Engineer: The target is a DUF861 domain-containing protein from a Methylococcales bacterium.

Target sequence: MSKITIEHNPSEERLNELGVSSWEIWEKEISKFPIDFDETECAYVLDGEILVTPKGEEPVRIVAGDLVSFHAGLDSQWEVVKPLRKHYSYAFPNGI

Starting antibody Fv, numbered sequentially along each chain: VH: EVKLQESGGGLVQPGGSLKLSCATSGFTFSEYNMYWVRQTPEKRLEWVAYIRDSGSSQYYPDTVKGRFTISRDNAKNTLYLQMSRLKSEDTAMYYCARLASFKGLDYWGQGTTVTVSS VL: DIVLTQSPSSLSASLGDTITITCHASQNISAFFSWYQQKPGNIPKLLIYKTSNLYTGVPSRFSGSGSGTGFTLTISSLQPEDIATYYCQQRFYNFITFGGGTKLEIK

Modelled complex:
Amino acid sequence: MSKITIEHNPSEERLNELGVSSWEIWEKEISKFPIDFDETECAYVLDGEILVTPKGEEPVRIVAGDLVSFHAGLDSQWEVVKPLRKHYSYAFPNGI
Amino acid sequence: EVKLQESGGGLVQPGGSLKLSCATSGFTFSEYNMYWVRQTPEKRLEWVAYIRDSGSSQYYPDTVKGRFTISRDNAKNTLYLQMSRLKSEDTAMYYCARLASFKGLDYWGQGTTVTVSS
Amino acid sequence: DIVLTQSPSSLSASLGDTITITCHASQNISAFFSWYQQKPGNIPKLLIYKTSNLYTGVPSRFSGSGSGTGFTLTISSLQPEDIATYYCQQRFYNFITFGGGTKLEIK
Repeated sequence: MSKITIEHNPSEERLNELGVSSWEIWEKEISKFPIDFDETECAYVLDGEILVTPKGEEPVRIVAGDLVSFHAGLDSQWEVVKPLRKHYSYAFPNGI
Repeated sequence: EVKLQESGGGLVQPGGSLKLSCATSGFTFSEYNMYWVRQTPEKRLEWVAYIRDSGSSQYYPDTVKGRFTISRDNAKNTLYLQMSRLKSEDTAMYYCARLASFKGLDYWGQGTTVTVSS
Repeated sequence: DIVLTQSPSSLSASLGDTITITCHASQNISAFFSWYQQKPGNIPKLLIYKTSNLYTGVPSRFSGSGSGTGFTLTISSLQPEDIATYYCQQRFYNFITFGGGTKLEIK
């Protein structure tokens, strides 16, 4: 399953090049909920931990310092395990 | 020309059931996520059902969860809403609508009226 | 759950006026924010998407702006055909929330 791609701990230079500091921020408390992605979302996790389980597949663990692409077509169940704060952007329709 | 046309509305008693259909044409139906949205007599718009383009996922707000079932037949280009255990607060005009990625609900049908009354 | 609160609930204005309609979100809106127009007796129609982009065929006298929790629809040079109810809408992934609507009348 390649609908989630993760770059662990990218350099500050790479984050600056992508403009991550200007991306919007989303916060979410400990919770469980479904998310279907119709549009590719790129996210950089500032704090927290989530488990994202694609339908019919094993959970993917995502933590602070991860730069993630949730590709369009992903149907998933989210579990916020530790309170989440992340940057996100829809400016990259094919992911990063 | 994109066209969506709902049917199957009518008068039903509380506790009753009704199945709505939405016939579509003018676009590749199987490539679009679809919604049912209702408009109450007070003119409020409320989302009531969502279905993935493949039909693989369906979601509902708590107000209808367990009572309404959205489905689709991609071979017939048709969207459905099965409504059960209907309540007076379900009285509304029911629209089917197509989600255009990044844009929103860009095409709506003409609606079908459901009236739940004793 | 995100609640969208529109202001005003109704508005009366003159032809040629510039009017604004506001939509306040209970939480930051960060994904997709849209405005819909529903003329009397008609179905809702997409007017503005992604906060400020005009949908196909929408006159340039319509504009949208905002970020975070505050969003505005502006109609300049008000025309008779602008009589309608206007709804804001947010979509967060597969979940949609609508505002309560603003009924515009032209006197």

Analyst: The structures and binding changes all come from computation, and none is measured.

Engineer: Tell me if H:p.Asp53Lys with L:p.Ala31Ser compromises binding.

Analyst: It doesn't; predicted binding strengthens, making this the baseline. H: and L: mark the binder's heavy and light chains, and unprefixed residues are the target's. L:Ala31 only grazes Tyr88 and Tyr90, whereas serine hydrogen-bonds to Glu24 through side chain and backbone. H:Lys53 replaces a negative charge with a positive one near Asp38. Either swap could help, though H:Ser57 loses its bond to Asp75.

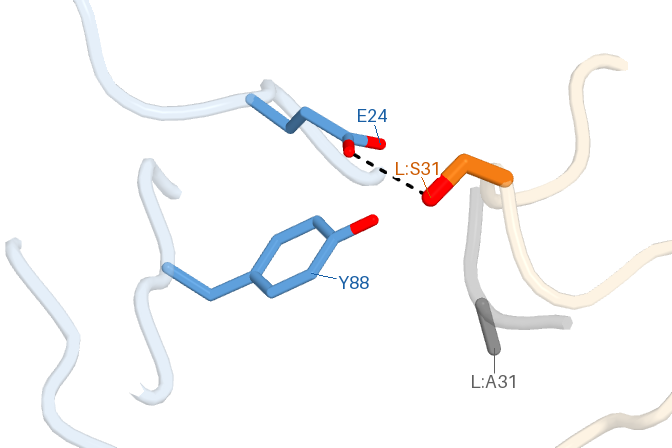
L:p.Ala31Ser beside Glu24 and Tyr88, with the old side chain gray, the new one orange and target residues blue. Here and below, any dashes link polar atoms that lie close in one sampled model; the discussion ignores those that don't recur across predictions.

Engineer: Does the variant with H:p.Arg52Asn, H:p.Tyr59Phe, H:p.Phe102Tyr and L:p.Ser30Leu hold on more tightly?

Analyst: Seemingly not; its predicted grip stays similar, so the baseline stays. H:Asn52 gives up arginine's salt bridges to Asp38 and Asp75. H:Phe59 loses the bond to Asp36 but rests on Phe33 and Pro34, and H:Tyr102 shifts from Glu39 and Tyr90 to Asp38. L:Leu30 adds packing against Glu24, Tyr88 and Tyr90, perhaps offsetting the losses.

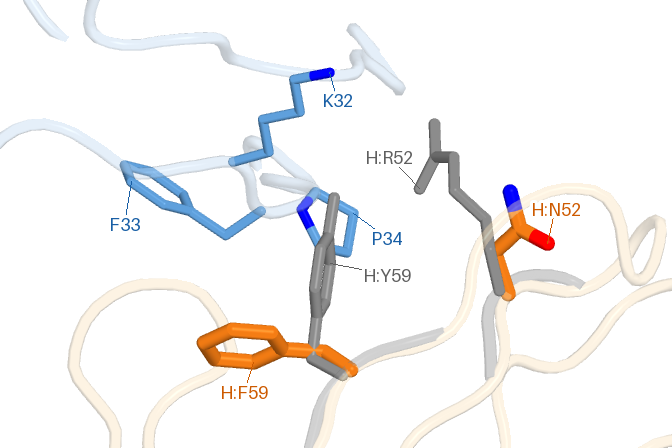
H:p.Tyr59Phe and H:p.Arg52Asn, with Lys32, Phe33 and Pro34.

Engineer: Rank H:p.Arg52Gly, H:p.Phe102Tyr, L:p.Phe32Tyr and L:p.Asn94Gln together against the baseline.

Analyst: The variant is predicted to be stronger, and all four swaps carry forward. In CDR-L1, L:Tyr32 trades packing on Tyr90 for packing and a hydrogen bond with Glu39, whose carboxylate suits a hydroxyl. L:Gln94 settles against Pro34, H:Tyr102 only brushes Asp38, and H:Ser54 gains a bond to Lys55. H:Gly52 makes no salt bridges, so arginine's appear dispensable.

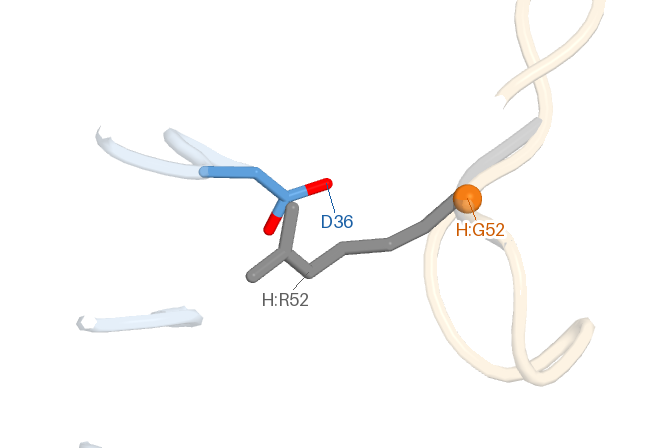
H:p.Arg52Gly near Asp36.

Engineer: Is binding diminished with L:p.Ile29Asn, L:p.Thr51Arg and L:p.Phe92Ile?

Analyst: No; it is predicted to be enhanced, and this becomes the baseline. L:Ile29 has no steady contact, but asparagine's amide bonds to the Ile25 backbone and Tyr88, a plausible source of the gain. L:Ile92 covers Trp26 and Tyr88 as phenylalanine does, and L:Arg51 comes just within reach of Glu24. H:Ser57 also gains a bond to Asp36.

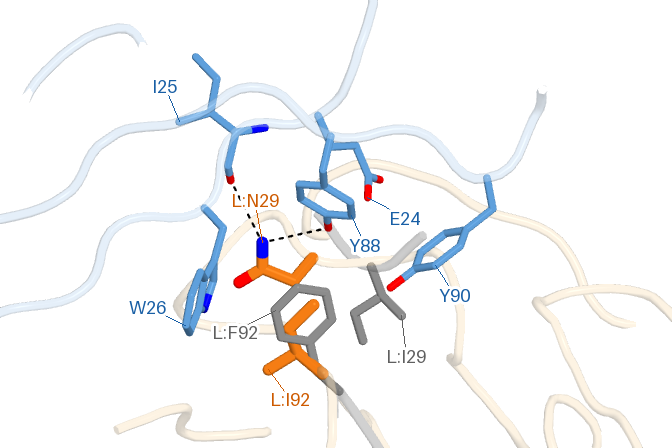
L:p.Phe92Ile and L:p.Ile29Asn, with Ile25, Trp26 and Tyr88.

Engineer: Tell me if combining H:p.Asn33Gln, H:p.Gln58Gly and L:p.Arg51Asn compromises binding.

Analyst: No, predicted binding is intact but no better, so the baseline stands. The longer H:Gln33 bonds to Asp36, while H:Tyr50 switches from Asp36 to the Pro34 backbone. H:Lys53 gains a salt bridge to Asp75 as H:Ser54 loses Lys55. The other two swaps remove only glancing contacts. It looks like an even exchange.

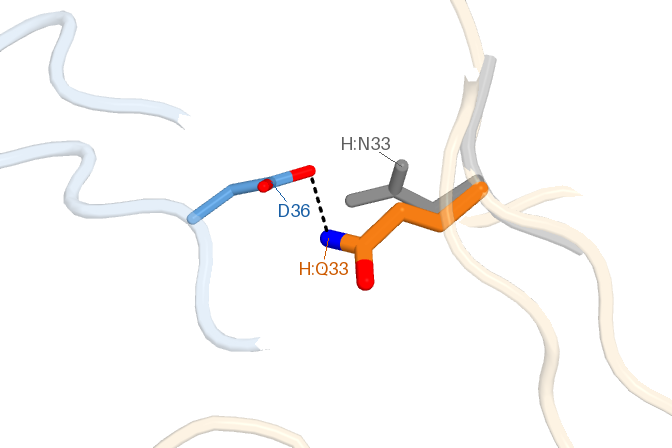
H:p.Asn33Gln beside Asp36.

Engineer: Does the H:p.Ser54Thr and L:p.Asn28Phe variant hold on more tightly?

Analyst: Seemingly not; its predicted grip loosens, and it is dropped. H:Thr54 keeps the bond to Lys55. L:Phe28 leans on Glu24, which asparagine only skims, but L:Asn29 loses the Ile25 backbone and L:Ile92 loses Tyr88. The bulky ring may unsettle its neighbors.

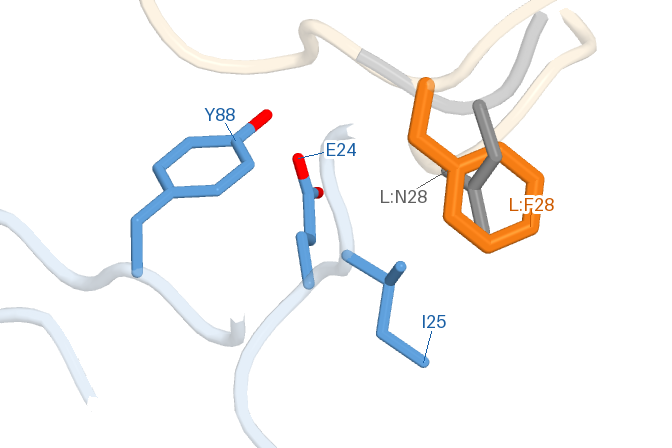
L:p.Asn28Phe near Glu24, Ile25 and Tyr88.

Engineer: Which binds more strongly, the baseline or H:p.Tyr50Asp with H:p.Tyr59Phe?

Analyst: The baseline, by a wide predicted margin. In CDR-H2, H:Tyr50 bonds to Asp36; aspartate makes no steady contact and could repel that carboxylate. H:Phe59 keeps Pro34 but loses Phe33, and bonds to Lys55 and Tyr88 vanish elsewhere. H:Phe59 is tolerated in an earlier combination, so I suspect the aspartate more.

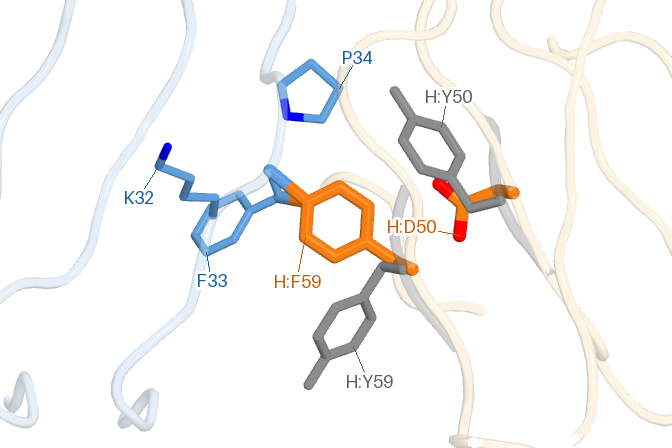
H:p.Tyr59Phe and H:p.Tyr50Asp, with Lys32, Phe33 and Pro34.

Engineer: Is binding diminished with H:p.Ser54Lys, L:p.Tyr32Thr and L:p.Phe95Ile?

Analyst: Yes, sharply in the prediction, so the baseline stays. H:Lys54 exchanges the Lys55 bond for a salt bridge to Asp75. L:Thr32 loses tyrosine's hold on Glu39 and Tyr90, and L:Ile95 loses Phe33. One new charge pair apparently cannot replace the reach of two aromatic rings.

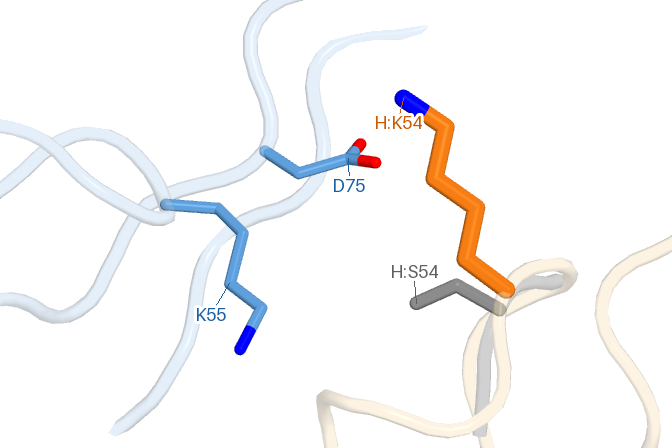
H:p.Ser54Lys with Lys55 and Asp75.

Engineer: Tell me if H:p.Asn33His, L:p.Tyr93Phe and L:p.Gln94Trp together compromise binding.

Analyst: Yes, predicted binding is severely compromised, and none is kept. The variant has no reliable placement, so its contacts are unknown. In the baseline, L:Tyr93 of CDR-L3 nestles against Trp26, Ile35, Phe37 and Glu41 and bonds to Glu41 and Lys86. Phenylalanine lacks the hydroxyl for that, though enlarging the lightly touching H:Asn33 and L:Gln94 could also matter.

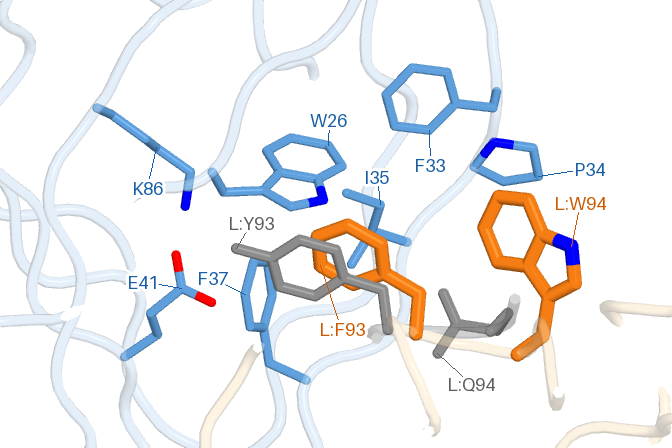
L:p.Tyr93Phe and L:p.Gln94Trp, with Trp26, Pro34, Glu41 and Lys86.

Engineer: Does the variant with H:p.Ser54Thr, H:p.Ser57Leu, H:p.Gln58Arg and L:p.Ile92Gly hold on more tightly?

Analyst: Seemingly not; its predicted grip is far looser, and it is discarded. Its position on the target is uncertain. Leucine cannot reproduce H:Ser57's side-chain bond to Asp36, and glycine has nothing to replace L:Ile92's packing on Trp26 and Tyr88. Those seem likelier causes than conserving the hydroxyl at H:54 or changing the peripheral H:Gln58.

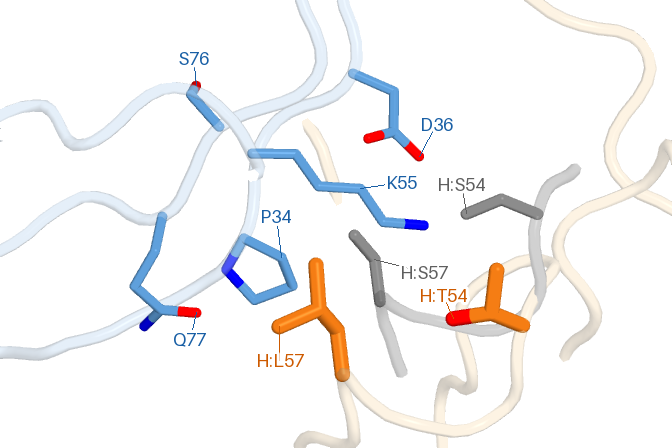
H:p.Ser57Leu and H:p.Ser54Thr, with Pro34, Asp36 and Lys55.

Engineer: Rank H:p.Ser57Pro, H:p.Tyr102Ser, L:p.Tyr32Phe and L:p.Phe95Met together against the baseline.

Analyst: The baseline is predicted to bind more strongly. H:Pro57 and L:Phe32 still make contact but lose their bonds to Asp36 and Glu39, respectively, and L:Met95 leaves Phe33. H:Ser102 adds a bond to Glu39, as does H:Ser56 to Asp75, apparently without making up the difference.

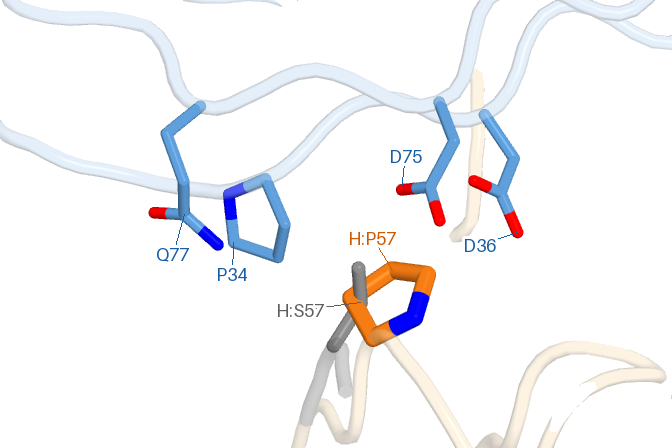
H:p.Ser57Pro beside Pro34 and Asp36.

Engineer: Is binding diminished with H:p.Tyr50Asn, H:p.Ser54Gln and L:p.Tyr93Ala?

Analyst: Yes, greatly in the prediction, so the baseline holds. No trustworthy arrangement emerges. Alanine removes L:Tyr93's ring and hydroxyl, presumably vacating the space among Trp26, Ile35 and Phe37. The other swaps alter the partners of Asp36 and Lys55, so the cause cannot be isolated.

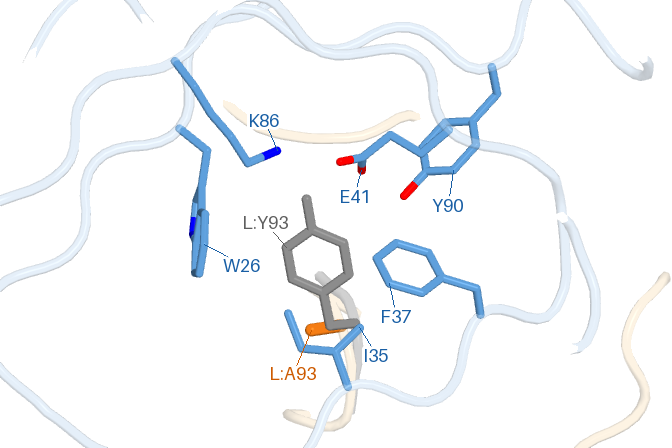
L:p.Tyr93Ala laid onto the baseline pose, with Trp26, Ile35, Phe37 and Glu41.

Engineer: Tell me if H:p.Ser101Gly, L:p.Asn29Gly, L:p.Phe33Leu and L:p.Ile92Asp together compromise binding.

Analyst: Yes, heavily by prediction, and they are dropped. L:Gly29 keeps a backbone bond to Tyr88 but loses Ile25, L:Ser30 lets go of Glu24, and H:Gly101 recedes from Asp38. Neither residue at L:33 makes steady contact. L:Asp92 bonds to Trp26 and pairs with Lys28 but leaves Tyr88. A charge may sit poorly on that aromatic patch, and glycines may loosen the loops.

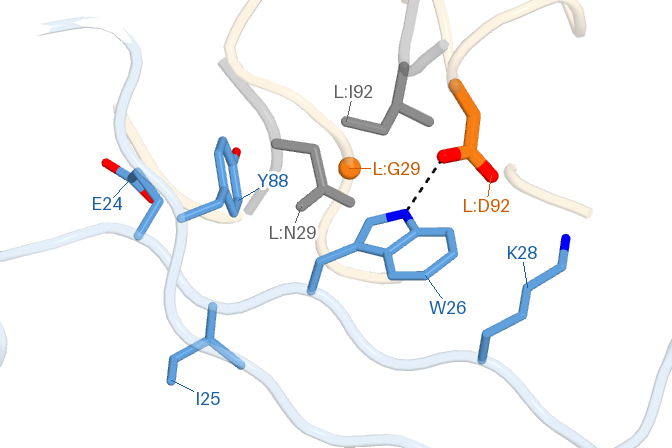
L:p.Asn29Gly and L:p.Ile92Asp, with Ile25, Trp26, Lys28 and Tyr88.

Engineer: Does the H:p.Tyr102Phe and L:p.Phe95Leu variant hold on more tightly?

Analyst: Seemingly not; its predicted grip weakens, leaving the baseline in place. H:Phe102 lies against Glu39 just as tyrosine does. L:Leu95 loses Phe33, as isoleucine and methionine do, suggesting that this contact needs a ring. L:Asn29 also loses Ile25, and L:Ile92 loses Tyr88.

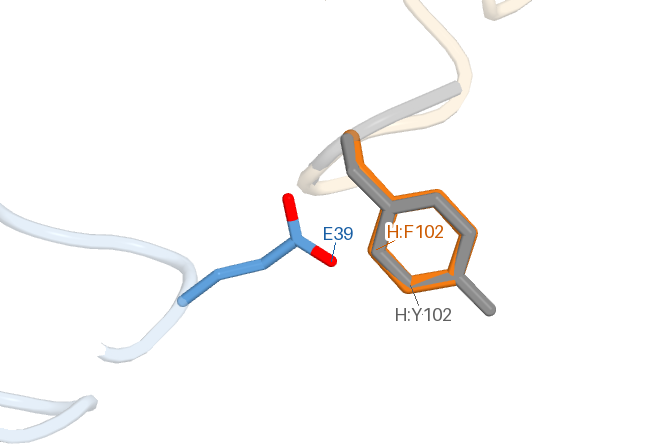
H:p.Tyr102Phe beside Glu39.

Engineer: Rank L:p.Ser31Gln with L:p.Tyr93Trp against the baseline.

Analyst: The baseline is predicted to bind far more strongly. L:Gln31 bonds to Glu39 instead of Glu24. L:Trp93 keeps tyrosine's packing and the Glu41 bond, but bonds to Tyr90 instead of Lys86. Elsewhere, L:Asn29 loses Ile25 and L:Tyr32 loses Tyr90. Larger side chains may displace the loops, though the contacts hardly explain so large a drop.

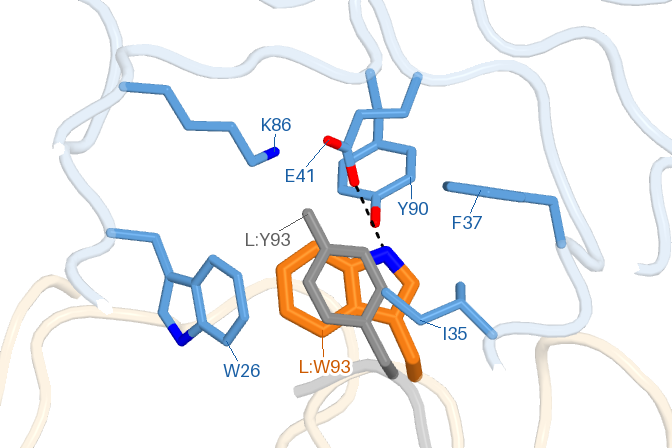
L:p.Tyr93Trp with Trp26, Glu41, Lys86 and Tyr90.

Engineer: Which design is best overall?

Analyst: The fourth variant, which has a confidently modelled interface and is predicted to bind far better than the start. It carries H:p.Arg52Gly, H:p.Asp53Lys, H:p.Phe102Tyr, L:p.Ile29Asn, L:p.Ala31Ser, L:p.Phe32Tyr, L:p.Thr51Arg, L:p.Phe92Ile and L:p.Asn94Gln.

Its sequence: VH: EVKLQESGGGLVQPGGSLKLSCATSGFTFSEYNMYWVRQTPEKRLEWVAYIGKSGSSQYYPDTVKGRFTISRDNAKNTLYLQMSRLKSEDTAMYYCARLASYKGLDYWGQGTTVTVSS VL: DIVLTQSPSSLSASLGDTITITCHASQNNSSYFSWYQQKPGNIPKLLIYKRSNLYTGVPSRFSGSGSGTGFTLTISSLQPEDIATYYCQQRIYQFITFGGGTKLEIK

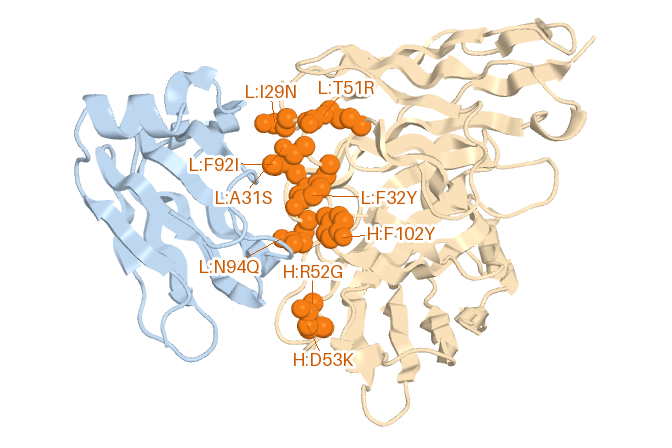
The final complex, with the target pale blue, the binder pale orange and changed side chains as orange spheres.

Engineer: What does this target want from a binder?

Analyst: The predictions favor nonpolar packing surrounded by hydrogen bonds. L:Tyr93 supplies both, with a ring against Trp26, Ile35 and Phe37 and a hydroxyl for Glu41 and Lys86. Beside it, they favor a hydrophobic L:92 over Trp26 and Tyr88, and rings at L:95 and H:59 against Phe33.

In CDR-L1, they favor L:Asn29 for Ile25 and Tyr88, small hydroxyl side chains at L:30 and L:31 for Glu24, and L:Tyr32 for Glu39. H:Tyr50 and H:Ser57 bond to Asp36, and H:Ser54 to Lys55, while L:Lys50 and L:Arg91 pair with Glu39 and Asp38.

They disfavor replacing L:Tyr93 or L:Phe95, aspartate at H:50 or L:92, and bulk at L:28, and a new salt bridge alone is no assurance of a gain. Every swap comes with others, so these preferences remain inferences.